Engineer: The target is a NifU-related protein from Ardenticatena maritima, possibly a single domain of it. Where does our 77-residue minibinder sit?

Target: MPMNRQEQLECILDHFERPRFRERLHEAPIVMQGHNPSCGDRVSVFVVLDDANQRLARMTWEGEGCTISQAAASLLAELVQGKRVDEVLAMDSRDFAAWFGEDVVSARLRCVMLPLYTLRLALRTSLNKETEADETDWAQFRQER

Starting binder: GEEDEKEIREKLKKIMKENGIVYEVSPNYKLKQLKTFMKDFLPYYKFFTEDDEEKYEKVKKQFDELIKEIEEIEEKQ

Predicted structure:
């Protein structure tokens, strides 16, 4: 059952007030800082992969920004622990954004997406996996319809 | 080679610094990873700067030139 609007807002507030995996990993082999130049939000993601470089053994984050970007980083970190790299790269951005609901997504799309896109950039760059699909994901969010 | 990689990394760092892009390029990135970073960063940057097309096009031009340098180096190997 998809969350209703009240459940979405409670999820956002919970992740903002009780952030999961908010921690700087000083020796993480994969690090990326993302920046939203429109509002100044920043997020750093820290990733440790398993020995085979196939799964995220640990993903943490640190950053400053609005309630939405921090909640998004917290939610993302919770969702991706132990996931395959390929699963994270193939995650439908709309499914991630749906946790926040239409009102938040329409008003704060860049805040919602900052952590996920930063994580994907970190993974692709570090593992040398070229993108084929991410540009179309971003076009799907644009309001040309 | 390793000297080519260092030169490309320094050019990339300079481009990003001049454009206010806060990112630390890993000293371990090889030429292929630097190229991958720039190619994947551009759509990300476009998404985050879509209200400022001039800012995006400036970085795109600089990255495209640097990617071409990498591809020329790769052709010699």
């Amino acid at each position: 059952m998809p969350m209703n609007r009240q459940e979405q807002l409670e999820c956002i507030l919970d992740h903002f007030e009780r952030p999961r995996f908010r921690e700087r990993l000083h020796e993480a082999p994969i690090v990326m800082q993302g920046h939203n130049p429109s509002c100044g939000d920043r997020v750093s993601v820290f990733v440790v992969l398993d020995d085979a470089n196939q799964r995220l053994a640990r993903m943490t984050w640190e950053g400053e920004g609005c309630t939405i970007s921090q909640a998004a980083a917290s939610l993302l970190a919770e969702l991706v622990q132990g996931k395959r790299v390929d699963e994270v790269l193939a995650m439908d951005s709309r499914d991630f954004a749906a946790w926040f609901g239409e009102d938040v997504v329409s008003a704060r799309l860049r805040c919602v997406m900052l952590p996920l896109y930063t994580l994907r950039l970190a993974l692709r760059t570090s593992l040398n996996k070229e993108t084929e699909a991410d540009e179309t994901d971003w076009a799907q969010f644009r309001q040309e319809r | 080679g390793e000297e080519d990689e260092k030169e490309i990394r320094e050019k990339l760092k300079k481009i990003m610094k001049e454009n206010g892009i806060v990112y630390e390029v890993s000293p371990n990135y090889k030429l292929k990873q630097l190229k991958t970073f720039m190619k994947d960063f551009l759509p990300y940057y476009k998404f985050f700067t879509e209200d400022d097309e001039e800012k995006y096009e400036k970085v795109k031009k600089q990255f495209d030139e640097l990617i071409k340098e990498i591809e020329e180096i790769e052709e010699k190997q």

Analyst: Mainly its second helix lies against the target's helical stretch from Leu109 to Ser126, the strand and loop from Met32 to Ser38, and Trp138. All structures and binding outcomes here are computed, not measured. Each trial is compared with the template, the best design so far.

Engineer: What's the predicted binding outcome of glutamine 33 to histidine with tyrosine 44 to tryptophan in the binder?

Analyst: A reduction. His33 rests on the target's Thr125 but loses glutamine's hydrogen bond to the Ser126 backbone. Trp44 still lies against Tyr117, without tyrosine's bonds to Thr118 and the His35 backbone. Either loss could contribute.

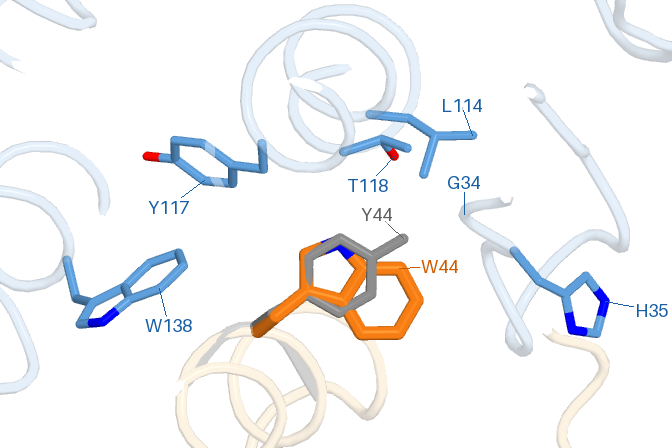
Tyrosine 44 to tryptophan near the target's His35, Leu114, Tyr117 and Thr118, with the old side chain gray, the new one orange and target residues blue. Dashes in these pictures mark polar contacts in a single prediction; some don't hold up in repeat predictions, and the text doesn't count them.

Engineer: Is glycine 20 to threonine something I'd regret ordering?

Analyst: Not really; predicted binding is about unchanged. This loop position goes from no steady contact to grazing the target's His35, while the binder's Asp40 leaves Thr131. We keep the starting template.

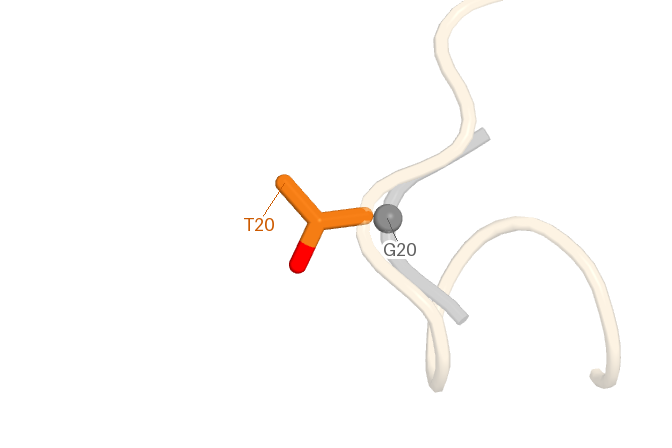
Glycine 20 to threonine, with no target residue close enough to draw.

Engineer: Is the phenylalanine 48 to isoleucine variant worse at binding than the template?

Analyst: Yes, far worse in the prediction. Phe48, on the second helix, nestles among the target's Asn36, Pro37, Arg110, Leu114 and Tyr117, and its backbone hydrogen-bonds to Ser38. Isoleucine retains only Pro37 and Arg110, and the binder's Tyr44 loses its Thr118 bond. A short, branched side chain apparently cannot fill the space a flat ring does.

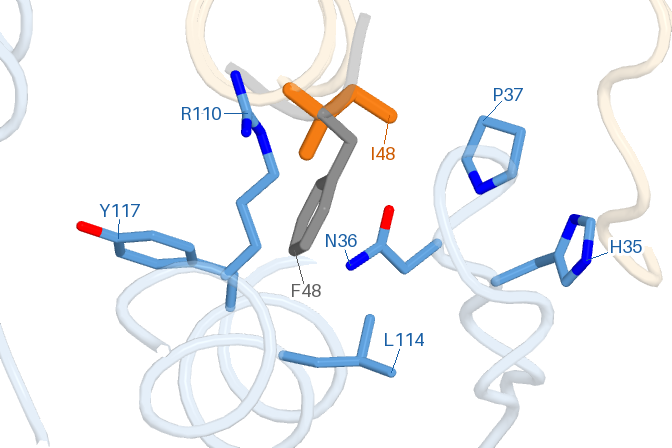
Phenylalanine 48 to isoleucine near the target's Asn36, Pro37, Arg110, Leu114 and Tyr117.

Engineer: Can I order phenylalanine 48 to glycine with lysine 55 to glycine without worrying about losing binding?

Analyst: No, predicted binding drops sharply, and the binder cannot be placed reliably. Lys55, on the third helix, has no steady target contact, so the missing ring is the likelier cause, though glycines can also destabilize helices.

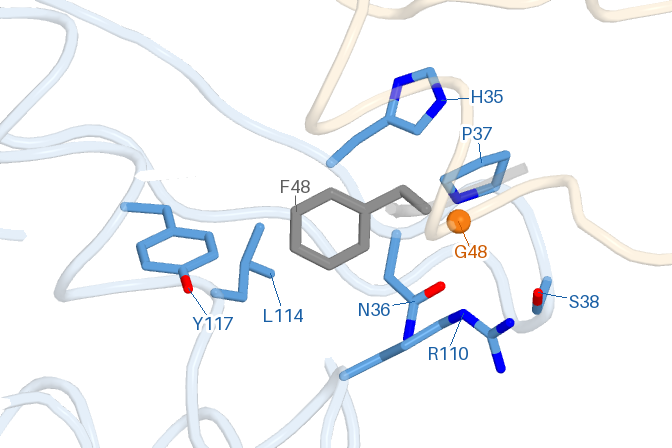
Phenylalanine 48 to glycine near the target's Pro37, Arg110, Leu114 and Tyr117.

Engineer: Does glycine 20 to tyrosine with phenylalanine 37 to aspartate reduce binding?

Analyst: Yes, the predicted reduction is large, with no trustworthy arrangement of the complex. Phe37, on the second helix, covers the target's Met32, Leu121 and Thr125. Burying a charge on that mostly greasy patch is probably costly, but the bulky new loop residue may contribute.

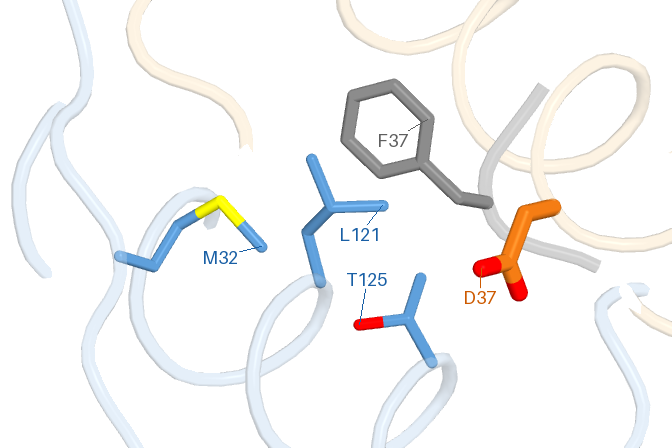
Phenylalanine 37 to aspartate near the target's Met32, Leu121 and Thr125.

Engineer: Is binding worse or better with glutamine 33 to asparagine, aspartate 40 to proline and phenylalanine 48 to tyrosine?

Analyst: Neither; it is predicted to be about the same, so the template stays. Asn33 hydrogen-bonds to the target's backbone at Thr125 and Ser126. Pro40 trades Arg124 and Thr131 for Leu121. Tyr48 keeps a ring against Leu114 and adds bonds to the Arg110 and Leu114 backbone, but loses Pro37, Tyr117 and Ser38. Gains and losses may cancel.

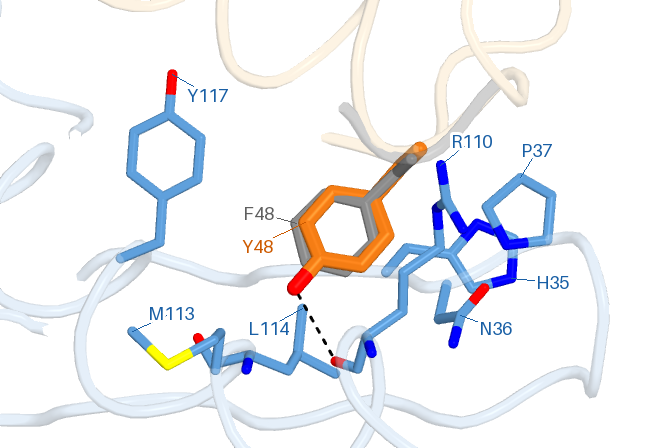
Phenylalanine 48 to tyrosine near the target's Asn36, Arg110 and Leu114.

Engineer: What's the outcome of phenylalanine 37 to tyrosine, tyrosine 44 to alanine and phenylalanine 47 to leucine?

Analyst: A reduction in predicted binding. Tyr37 keeps the same partners, while Ala44 touches Tyr117 but loses the hydrogen bonds. Phe47, on the same helix, spans the target's Leu109, Arg110, Met113, Tyr117 and Trp138; leucine keeps only Tyr117 and a backbone bond to Arg110. That lost nonpolar coverage is a plausible cause, though it isn't isolated.

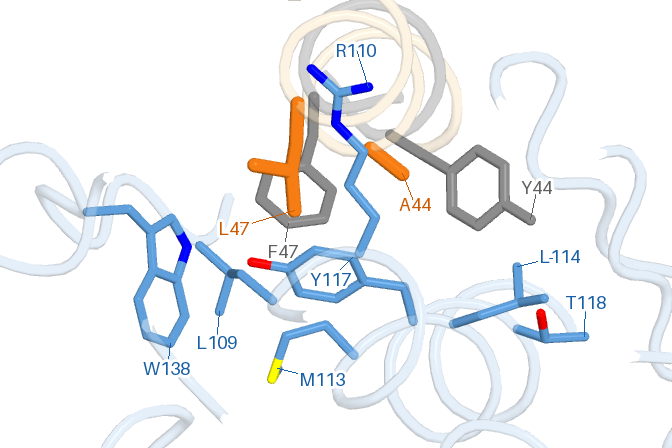
Phenylalanine 47 to leucine and tyrosine 44 to alanine near the target's Leu109, Met113, Tyr117 and Trp138.

Engineer: Would I regret ordering glutamate 24 to threonine, threonine 36 to isoleucine and proline 43 to lysine?

Analyst: No, predicted binding improves, and this becomes the template. Glu24 has no steady contact, whereas Thr24 meets the target's Met32 and hydrogen-bonds to its Gln33 backbone, anchoring a binder loop to the strand. On the second helix, Ile36 swaps a bond to Asn128 for packing against Arg124, Asn128 and Glu130. Lys43 lies by the oppositely charged Glu135, where proline touched Trp138. The binder's Asp51 also gains a salt bridge to Arg110. No single mutation can take the credit.

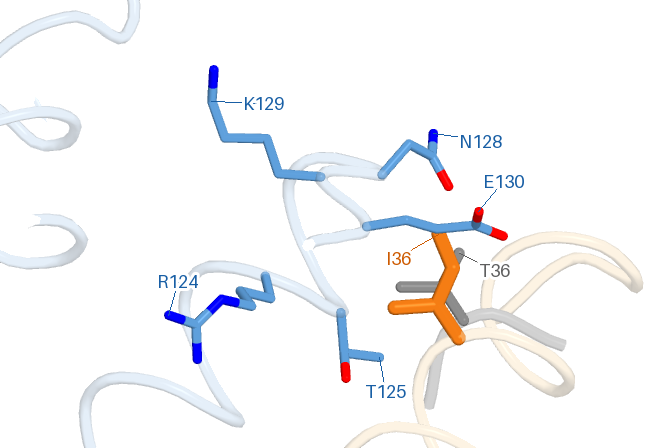
Threonine 36 to isoleucine near the target's Arg124, Asn128 and Glu130.

Engineer: Is the variant with tyrosine 23 to phenylalanine and phenylalanine 48 to tyrosine worse than this template?

Analyst: Yes, it's predicted to be worse. Phe23 still lies along the target's strand and Leu121, but loses tyrosine's bond to the His35 backbone. Tyr48 again gains backbone partners and loses Tyr117. Its earlier tolerance casts suspicion on the missing hydroxyl at 23, but the accompanying mutations differed.

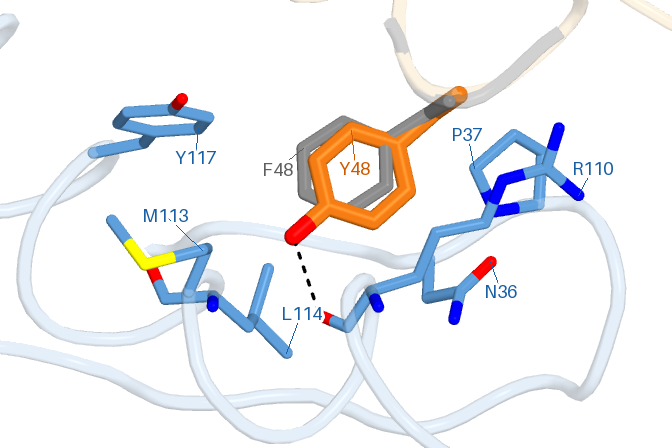
Phenylalanine 48 to tyrosine near the target's Pro37, Arg110, Leu114 and Tyr117.

Engineer: Can I order phenylalanine 37 to valine, phenylalanine 41 to alanine and tyrosine 44 to leucine without losing binding?

Analyst: No, binding is expected to drop. Val37 reaches only the target's Thr125, giving up Met32 and Leu121. Position 41 merely brushes Leu121 either way. Leu44 keeps Tyr117 and Leu121 but loses the bond tyrosine makes to Arg124 in this template. Shrinking these neighboring rings may leave the helix face underpacked.

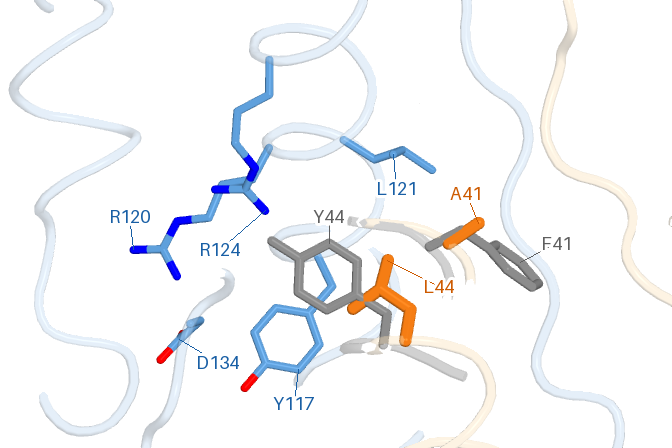
Tyrosine 44 to leucine and phenylalanine 41 to alanine near the target's Tyr117, Leu121 and Arg124.

Engineer: Does tyrosine 29 to histidine with aspartate 40 to tryptophan reduce binding?

Analyst: No, predicted binding holds, and the template stays. In the loop, His29 rests on the target's Thr125 as tyrosine does. Trp40 keeps Arg124 and exchanges Leu121 for Glu132, so position 40 seems permissive. The binder's Tyr23 also loses its His35 bond, which cautions against blaming that bond alone earlier.

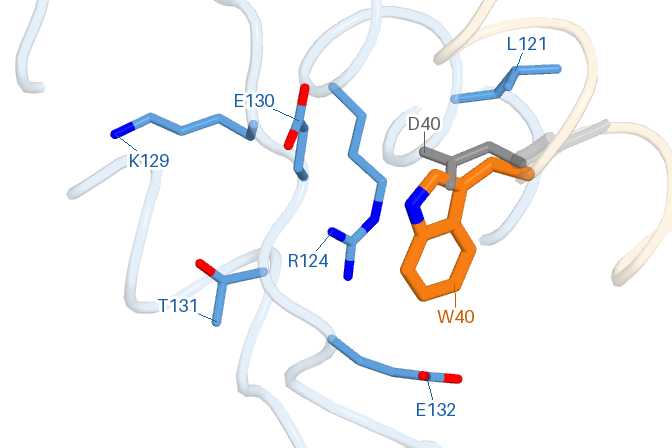
Aspartate 40 to tryptophan near the target's Leu121, Arg124 and Glu132.

Engineer: Is binding worse or better with valine 22 to phenylalanine?

Analyst: Better, in the prediction, and we carry it forward. Both side chains lie against the target's His35, but Phe22's backbone adds a hydrogen bond to the target's Gln33, and the binder's Thr24 gains a backbone-to-backbone bond with that residue too. The broader ring probably seats this loop more snugly along the strand.

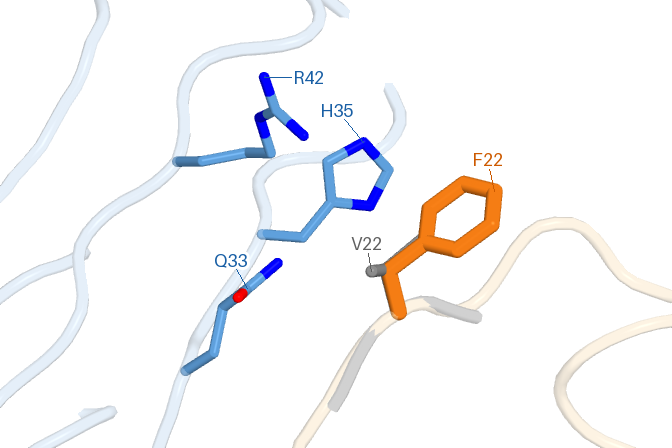
Valine 22 to phenylalanine near the target's Gln33, His35 and Arg42.

Engineer: What's the binding outcome of glycine 20 to asparagine with tyrosine 44 to aspartate?

Analyst: A predicted improvement, making this the template. Asn20 only skims the target's His35, as glycine does. Asp44 keeps Tyr117 but gives up Leu121 and hydrogen bonds to Arg124 and Glu135. The contacts don't explain the gain. A negative charge might suit the nearby target arginines, but no salt bridge appears, and neither mutation is isolated.

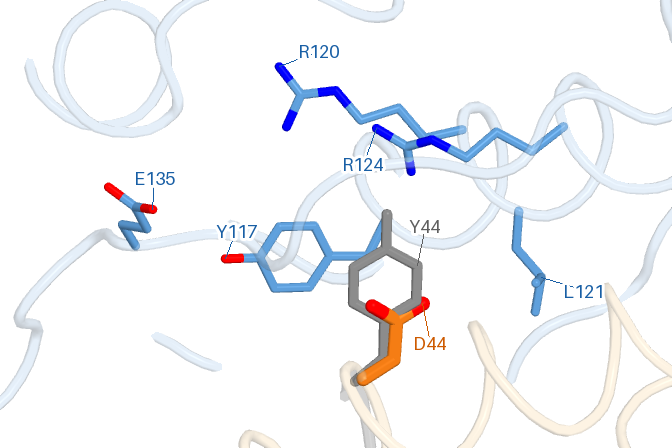
Tyrosine 44 to aspartate near the target's Tyr117, Arg120, Arg124 and Glu135.

Engineer: Would I regret ordering glutamate 5 to aspartate, glutamate 53 to proline and glutamate 75 to lysine?

Analyst: Not really; predicted binding is about unchanged. These sit on the first and third helices, without steady target contact before or after. The binder's Tyr45 slips off Pro37 at little apparent cost. The template stays.

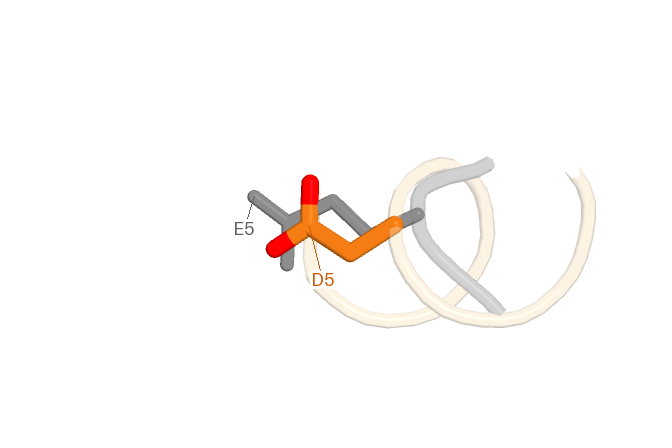
Glutamate 5 to aspartate, with no target residue near enough to show.

Engineer: Is the variant with tyrosine 45 to leucine, phenylalanine 47 to tyrosine and phenylalanine 48 to lysine worse than the template?

Analyst: Yes, far worse as modelled, with no dependable placement on the target. Tyr45 normally touches the target's Pro37, while the phenylalanines cover the patch around Met113, Leu114 and Tyr117. Lysine would put a positive charge into that greasy space beside Arg110, a likely problem, though the other mutations may share the blame.

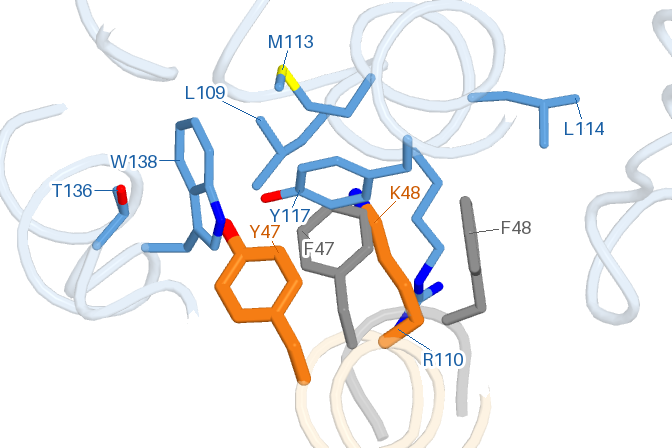
Phenylalanine 48 to lysine and phenylalanine 47 to tyrosine, laid onto the earlier design's pose near the target's Arg110, Met113, Leu114 and Tyr117.

Engineer: Can I order threonine 24 to phenylalanine with lysine 58 to tyrosine without worrying about binding?

Analyst: No, predicted binding falls steeply, and the binder docks differently. Thr24's bonds to the target's Gln33 vanish, and Phe24 lands against His35, Met113, Leu114 and Tyr117. Position 58, on the third helix, has no steady contact either way. The ring may disrupt the strand pairing or compete for the greasy patch.

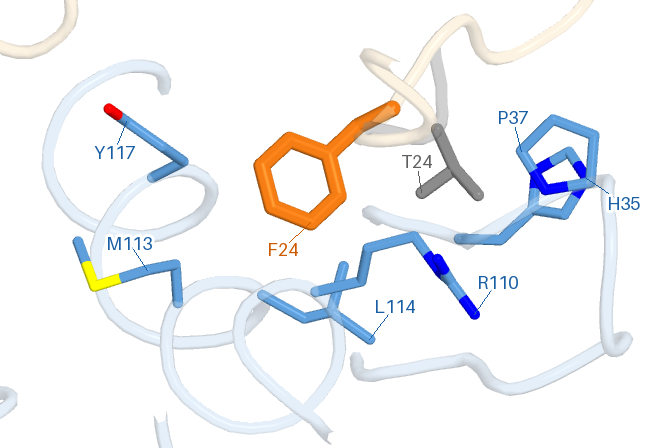
Threonine 24 to phenylalanine near the target's His35, Met113, Leu114 and Tyr117, with the old binder laid onto the new pose.

Engineer: Which design comes out best overall?

Analyst: The template carrying Asn20, Phe22, Thr24, Ile36, Lys43 and Asp44. It is predicted to bind far better than the start, with a confidently modelled interface.

Final binder: GEEDEKEIREKLKKIMKENNIFYTVSPNYKLKQLKIFMKDFLKDYKFFTEDDEEKYEKVKKQFDELIKEIEEIEEKQ

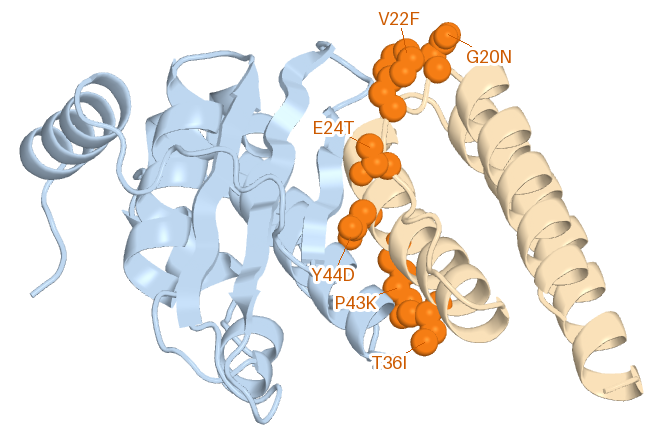
The whole final complex, with the target pale blue, the binder pale orange and side chains that differ from the start as orange spheres.

Engineer: So what does this target want from a binder?

Analyst: The predictions favor an aromatic helix face: Phe48 against the target's Pro37, Leu114 and Tyr117, Phe47 across Met113 and Trp138, and Phe37 over Met32 and Leu121. The evidence is clearest at 48, where isoleucine alone is very costly.

They also favor a loop hydrogen-bonded along the target's Gln33 to His35, with rings at binder positions 22 and 23 and a small polar threonine at 24. Around the edge, the best design has Ile36 by the target's Asn128, Lys43 bonding to the Thr131 backbone, Asp44 against Tyr117, and Glu50 and Asp51 forming salt bridges with Arg110, though their separate contributions are unknown. Binder positions 29 and 40 look more forgiving.

The changes to avoid, as modelled, are small or charged side chains at 37 and 48, and probably a smaller one at 47 or a bulky ring at 24.